The target is a PilZ domain-containing protein from Vulgatibacter.

Target sequence: MEAGFPVSLRAEGHTLVRIARNLSMTGLLVDGVEAAPGARFVAELRLPDEQRTLSITCEVLGTVRHDGTRALHFLDLDWDDMFALARFLAPRLG

Starting binder sequence: SEYEEFREKAKSIVKEKLEKKDFKAVIEALEELFNMAKENGLLEGFEMMLRDLNMEIMSRIKSADAEEKEKLEQLLEFIEAIYKRMRKWEKANQ

Here is the predicted structure of the unmutated complex.
Amino acid sequence: MEAGFPVSLRAEGHTLVRIARNLSMTGLLVDGVEAAPGARFVAELRLPDEQRTLSITCEVLGTVRHDGTRALHFLDLDWDDMFALARFLAPRLG
Amino acid sequence: SEYEEFREKAKSIVKEKLEKKDFKAVIEALEELFNMAKENGLLEGFEMMLRDLNMEIMSRIKSADAEEKEKLEQLLEFIEAIYKRMRKWEKANQ
Repeated sequence: MEAGFPVSLRAEGHTLVRIARNLSMTGLLVDGVEAAPGARFVAELRLPDEQRTLSITCEVLGTVRHDGTRALHFLDLDWDDMFALARFLAPRLG
Repeated sequence: SEYEEFREKAKSIVKEKLEKKDFKAVIEALEELFNMAKENGLLEGFEMMLRDLNMEIMSRIKSADAEEKEKLEQLLEFIEAIYKRMRKWEKANQ
């Protein structure tokens, strides 16, 4: 899913607000995250349809992409969050 | 076995939704079936059903037009995410 919505990225002692450009079951693309590959953040995603905020541990994957985004890979989704994310994405499928 | 009985019943339920191309209903059915399998100690049967479903969707992609193929590929991503989470959960609970 392509999207332009704010996401909070929390690391030890720091919170960054960035724009998420793409969201999937496996991760998201965010604007300009300055961190080494393998760095970890907790991404806070507010799902408006679910009235729910997901807190998901992510790992920075690779280097900055040519469009200025970074890929964040979800490391740990609980079952309720996984199905909530799927339900949010489902209108984009059909 | 009880696992095989669950596998076949679950597959039938999900296949019906898939034939109607109601992908949100597929996701909702998977959540219900997951919870039922977890409550009854039948997660191995649910996992086997997921592999059957993966093969069924891959088969449907072969005859799908470009739009349907894209939707089916997105559904495969969801199923793979469930499968990976199940394996992680199983490892954590040994």

Every structure and effect described here is a computed prediction, and none rests on a binding measurement.

## Mutant 1: position 30

The first parent sequence is the starting binder, which cannot be placed on the target with confidence. Does L to V at position 30, in its second helix, make it a weaker binder?

Result: No, predicted binding is about the same. Shortening this hydrophobic side chain leaves the placement uncertain, and the parent sequence stays.

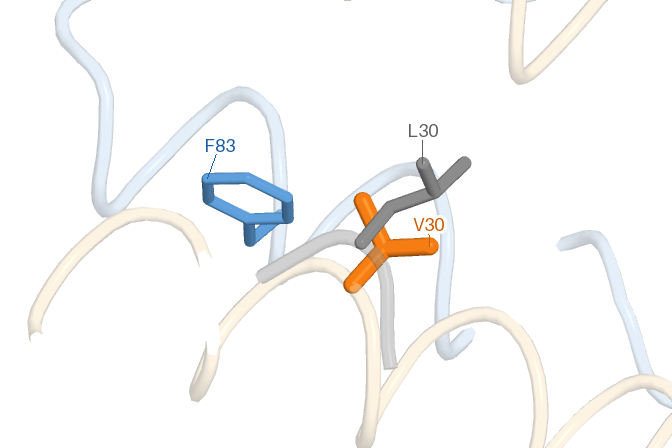
L to V at binder position 30 near target F83, with the old side chain gray, the new one orange and target residues blue. These views use one predicted model apiece and draw its polar contacts as dashes; the text follows the consensus of the predictions, so the two can differ.

## Mutant 2: positions 30 and 81

Would the binder bind better or worse with L to V at position 30 plus A to D at position 81, in helix 4? Neither old residue has reliable contacts.

Result: Neither, it should be similar. There is still no dependable model of the complex, and neither mutation is kept.

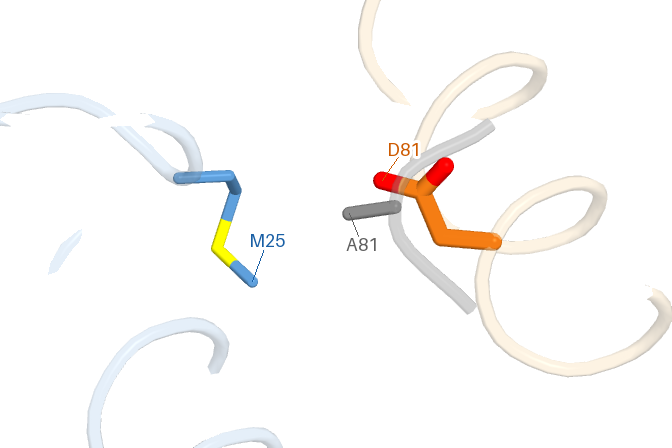
A to D at binder position 81, with target M25.

## Mutant 3: positions 27 and 31

Suppose I to M at position 27 and E to L at position 31 were introduced into helix 2, whose contacts are still undefined. What would happen to binding?

Result: It would probably weaken. With both complexes uncertain, no contact explains the drop, and the pair is discarded.

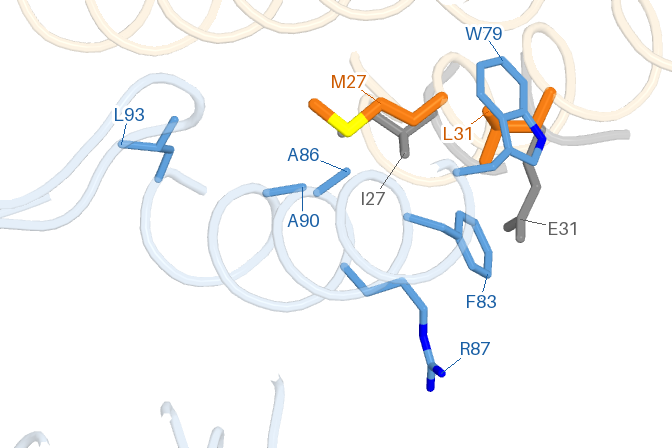
I to M at binder position 27 and E to L at position 31, with target residues including F83, A86 and R87.

## Mutant 4: positions 34 and 82

After F to L at position 34 in helix 2 and I to Y at position 82 in helix 4, neither of which has a known partner yet, does binding go down?

Result: Yes, it goes down in the prediction. The placement remains unreliable, and neither mutation can be blamed separately. The parent sequence stays.

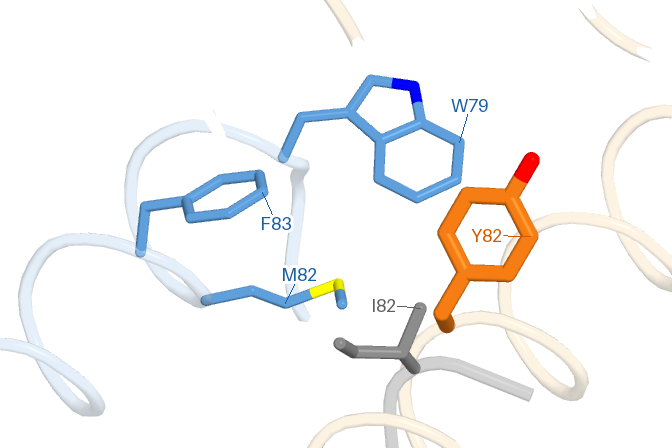
I to Y at binder position 82, with target W79, M82 and F83.

## Mutant 5: position 82

Would I to L at position 82 alone be a gain or a loss? The binder's I82 has no contacts that can be trusted.

Result: A predicted gain. The complex now has a confident arrangement, with binder L82 against target W79, M82 and F83. Leucine is as hydrophobic as isoleucine but branches farther from the backbone, which may suit both the helix and this nonpolar patch. This mutant becomes the parent sequence.

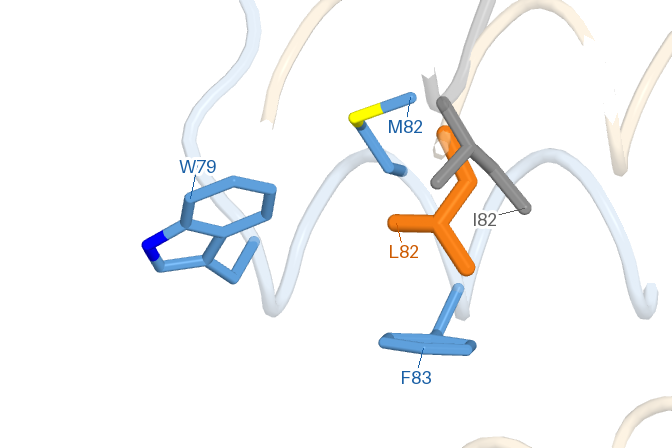
I to L at binder position 82, with target W79, M82 and F83.

## Mutant 6: positions 24 and 85

Binder K24, in helix 2, grazes target R87 and A90. Binder R85, in helix 4, hydrogen-bonds to the backbone of target L77 and rests on W79 and M82. Do K to L at position 24 and R to K at position 85 weaken binding?

Result: No, they are predicted to strengthen it. Binder L24 packs against target R87, while binder I27 loses that contact. K85 keeps the arginine's interactions, adds packing on target L77 and D78, and forms a salt bridge with D76. Removing a positive charge beside R87 could help, as could the lysine's fit, but the effects cannot be separated. Both mutations are carried forward.

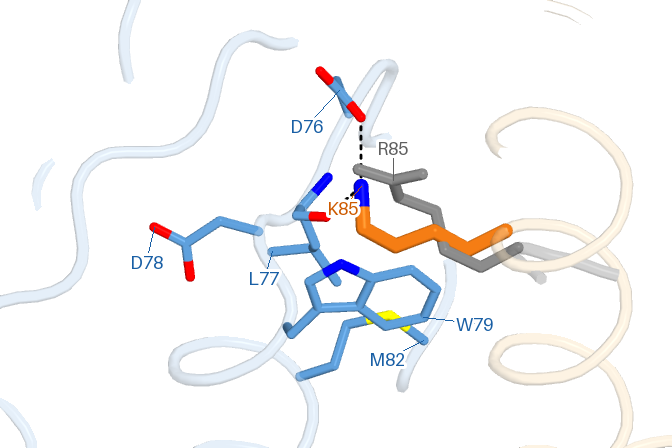
R to K at binder position 85, with target D76, L77, D78, W79 and M82.

## Mutant 7: positions 24 and 85

Binder L24 now lies on target R87, and binder K85 reaches target D76 through W79, plus M82. Would binding be better or worse after L to E at position 24 and K to A at position 85?

Result: Much worse, according to the model. E24 touches target A90 and P91 instead of R87. A85 still meets W79 and M82, but is too short for the rest and can make neither the salt bridge nor the side-chain hydrogen bond. Those losses are a plausible cause, though E24 may contribute. The pair is dropped.

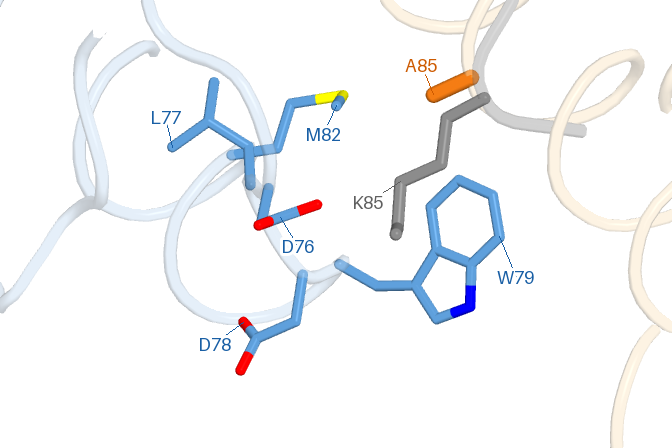
K to A at binder position 85, with target D76, L77, D78, W79 and M82.

## Mutant 8: position 75

Binder L75, in helix 4, makes no lasting contact with the target. Suppose L to F at position 75 were introduced. What would happen?

Result: Binding would likely improve. The larger ring reaches L93 in the target's terminal loop. Binder E70 now touches target G94, binder Q74 hydrogen-bonds to the G94 backbone, and binder I27 returns to target R87, although binder E77 leaves target M25. The ring probably helps secure this end of the interface, and F75 joins the parent sequence.

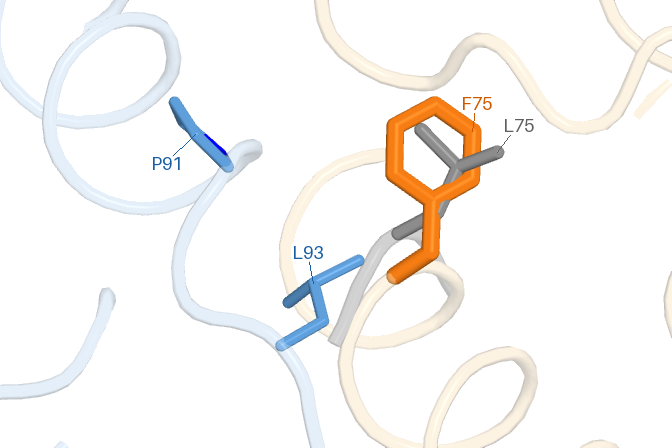
L to F at binder position 75, with target P91 and L93.

## Mutant 9: positions 31 and 77

Binder E31 packs on target F83 and forms a salt bridge with R87, while lying near the like-charged D80. Binder E77, in helix 4, only brushes target S24. Does binding go down after E to G at position 31 and E to I at position 77?

Result: Yes, it is expected to fall. G31 loses the salt bridge and hardly meets F83, while I77 just skims target M25 and T26. Binder Q74 gains a contact with target L93, but binder E70, F75 and W89 lose theirs. The missing bridge and glycine's tendency to loosen helices may both matter, though I77 could share the blame. Neither mutation is kept.

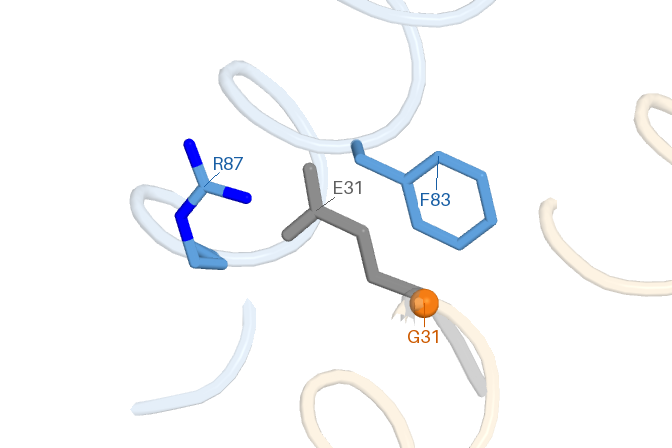
E to G at binder position 31, with target F83 and R87.

## Mutant 10: position 60

Binder R60 sits in helix 3 without a consistent target partner. Would R to F at position 60 be a gain or a loss?

Result: Neither one, in the prediction. F60 also stays clear of the target, which probably explains the lack of effect. Binder F78 shifts from target F83 and A86 to L89, A90 and L93 with no net benefit. The parent sequence stays.

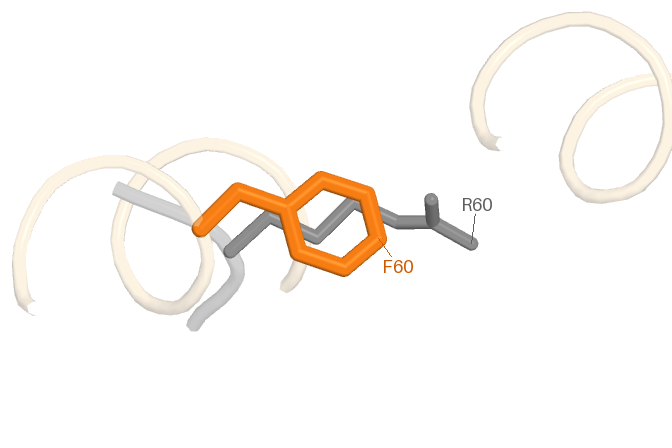
R to F at binder position 60, with no target residue close enough to draw.

## Mutant 11: position 34

Binder F34 lies against the rings of target W79 and F83. Does F to Y at position 34 make the binder weaker?

Result: No, computed binding is essentially unchanged. Y34 keeps the packing and adds a hydrogen bond to W79, while binder W89 loses its contact with that residue. The shared aromatic ring seems to matter more than the hydroxyl. F34 is retained.

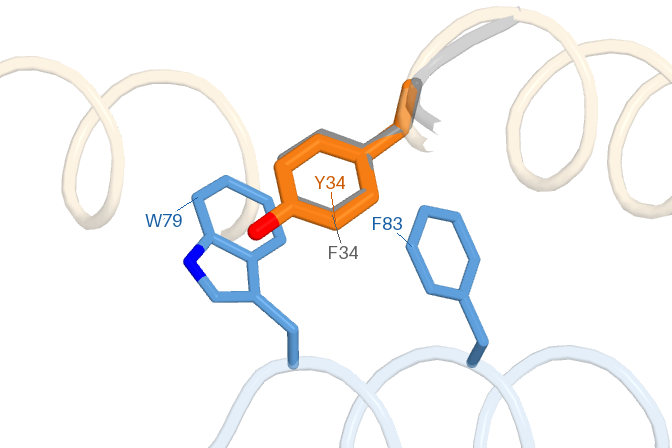
F to Y at binder position 34, with target W79 and F83.

## Mutant 12: position 70

Binder E70, in helix 4, touches target G94. Would binding be better or worse after E to H at position 70?

Result: Neither, it is predicted to be similar. H70 makes the same contact, and binder Q74 adds one with target L93. This peripheral spot apparently does not need a negative charge. The mutation is not adopted.

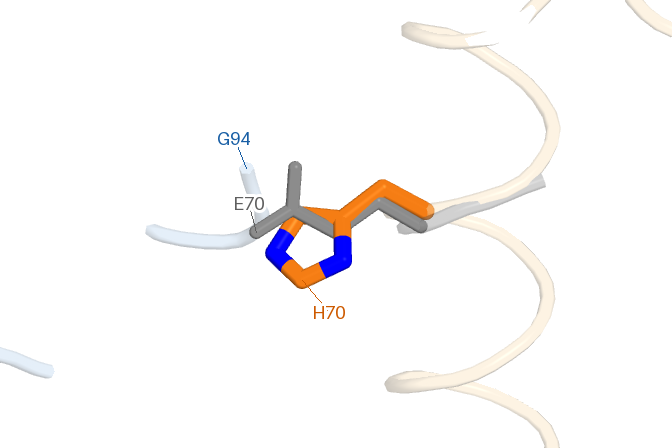
E to H at binder position 70, with target G94.

## Mutant 13: positions 31 and 78

Binder E31 contacts target F83 and R87, close to D80, and binder F78, in helix 4, packs on target M25, F83 and A86. Suppose E to D at position 31 and F to K at position 78 were introduced. What would happen?

Result: Binding would probably weaken sharply. The binder adopts a different placement, in which neither new residue holds a contact. Burying a charged lysine against nonpolar residues is costly, a likely cause, although this pair alone cannot establish it. The parent sequence stays.

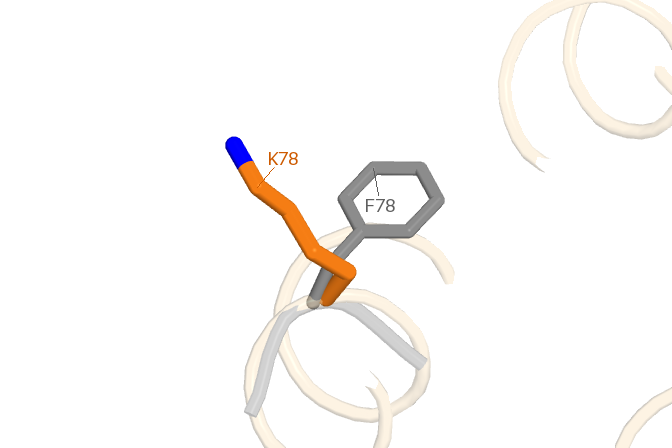
F to K at binder position 78, with the old binder laid onto the new pose and no target residue close enough to draw.

## Mutant 14: positions 78 and 89

Binder F78 rests on target M25, F83 and A86, and binder W89, farther along helix 4, rests on target W79. After F to I at position 78 and W to Q at position 89, does binding go down?

Result: No, predicted binding rises substantially. I78 packs on target M25, A86 and L89, and Q89 hydrogen-bonds to target W79. Binder F23 also gains target A90, and binder A81 gains target M25. Replacing bulky rings may let the helices settle more snugly, but the credit belongs to the pair. Both mutations enter the parent sequence.

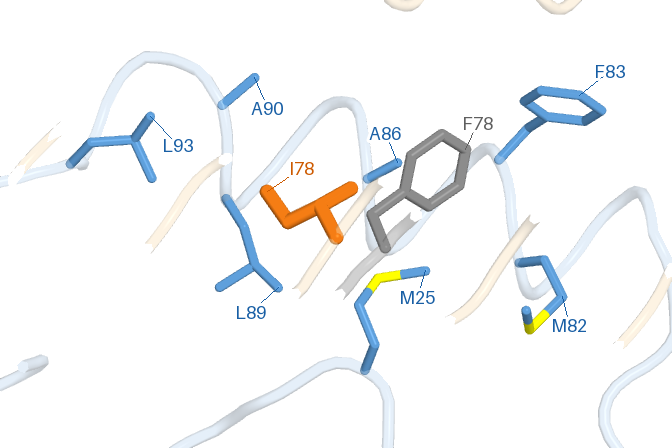
F to I at binder position 78, with target residues including M25, A86 and L89.

## Mutant 15: position 78

Binder I78 sits among target M25, A86 and L89. Would I to E at position 78 be a gain or a loss?

Result: A large predicted loss. The binder moves to another placement, and E78 has no stable partner. Together with the lysine mutant, this suggests that the hydrophobic patch rejects either charge. I78 stays.

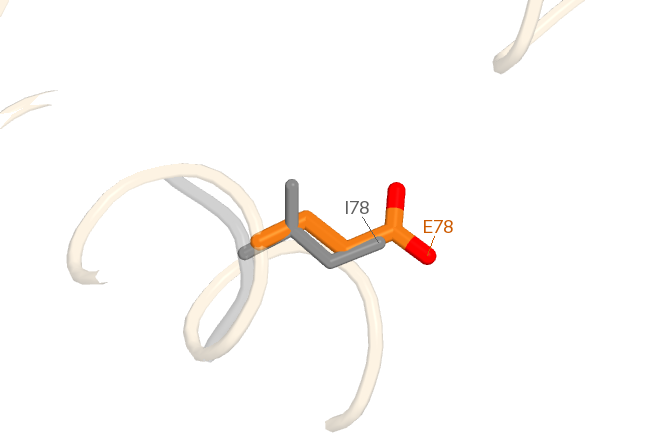
I to E at binder position 78, with the old binder laid onto the new pose and no target residue close enough to draw.

## Mutant 16: positions 34 and 74

Binder F34 packs on target W79 and F83, and binder Q74 hydrogen-bonds to the backbone of target G94. Do F to Y at position 34 and Q to K at position 74 weaken binding?

Result: No, modelled binding is about the same. Y34 again keeps the packing and hydrogen-bonds to W79. K74 trades the backbone bond for packing on target L93, and binder E70 leaves G94. The bond to G94 therefore looks replaceable. Neither mutation is kept.

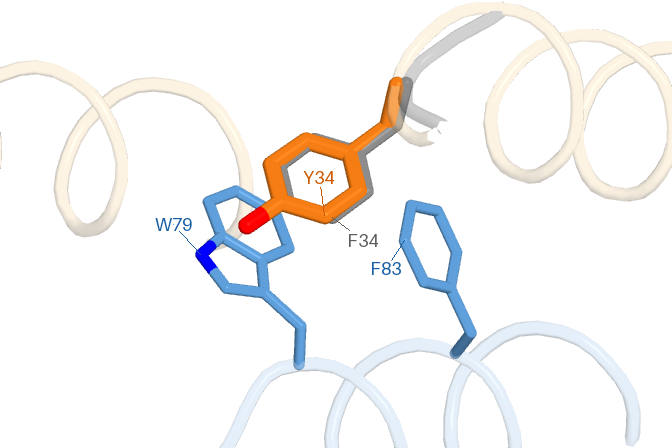
F to Y at binder position 34, with target W79 and F83.

## Mutant 17: position 31

Binder E31 touches target F83 and pairs with R87, but sits near the negative D80. Would binding be better or worse after E to D at position 31 alone?

Result: Neither, it should be similar. D31 keeps the packing and the salt bridge and no longer lies close to D80, without a clear benefit. Either acid appears to serve, which points to K78 as the likely problem in mutant 13. The parent sequence stays.

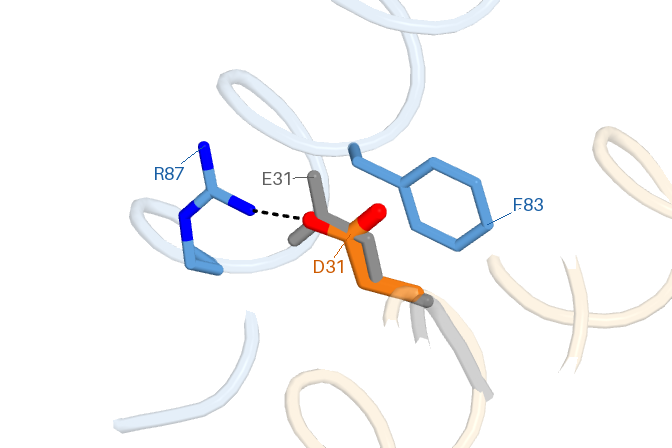
E to D at binder position 31, with target F83 and R87.

## What the target wants

The best design overall is mutant 14: SEYEEFREKAKSIVKEKLEKKDFLAVIEALEELFNMAKENGLLEGFEMMLRDLNMEIMSRIKSADAEEKEKLEQFLEIIEALYKKMRKQEKANQ

It carries K to L at position 24, L to F at 75, F to I at 78, I to L at 82, R to K at 85 and W to Q at 89. Its modelled interface is confident, and it is predicted to bind far better than the starting binder.

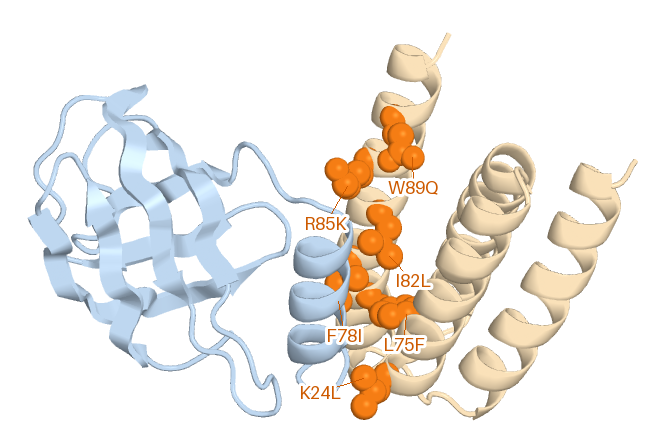
The whole final complex, with the target pale blue, the binder pale orange and side chains that differ from the start as orange spheres.

The predictions favor a hydrophobic face, built from binder helices 2 and 4, laid over the target's W79 to A90 stretch and nearby M25. At its center they favor isoleucine at binder position 78, against target M25, A86 and L89, and leucine at 82, against target M82 and F83. Position 34 takes either F or Y against target W79 and F83. Binder F23, L24, I27 and F75 extend the nonpolar surface toward target A90, P91 and L93.

Around that core, the models favor an acid at binder position 31 for target R87, a lysine at 85 for the backbone of target L77, and a glutamine at 89 for target W79, although the evidence for each comes from paired mutations. Positions 60, 70 and 74 tolerate the substitutions tried.

Above all, the predictions argue against a charge at binder position 78. Less directly, they warn against stripping away the side chains that make the polar contacts at positions 31 and 85.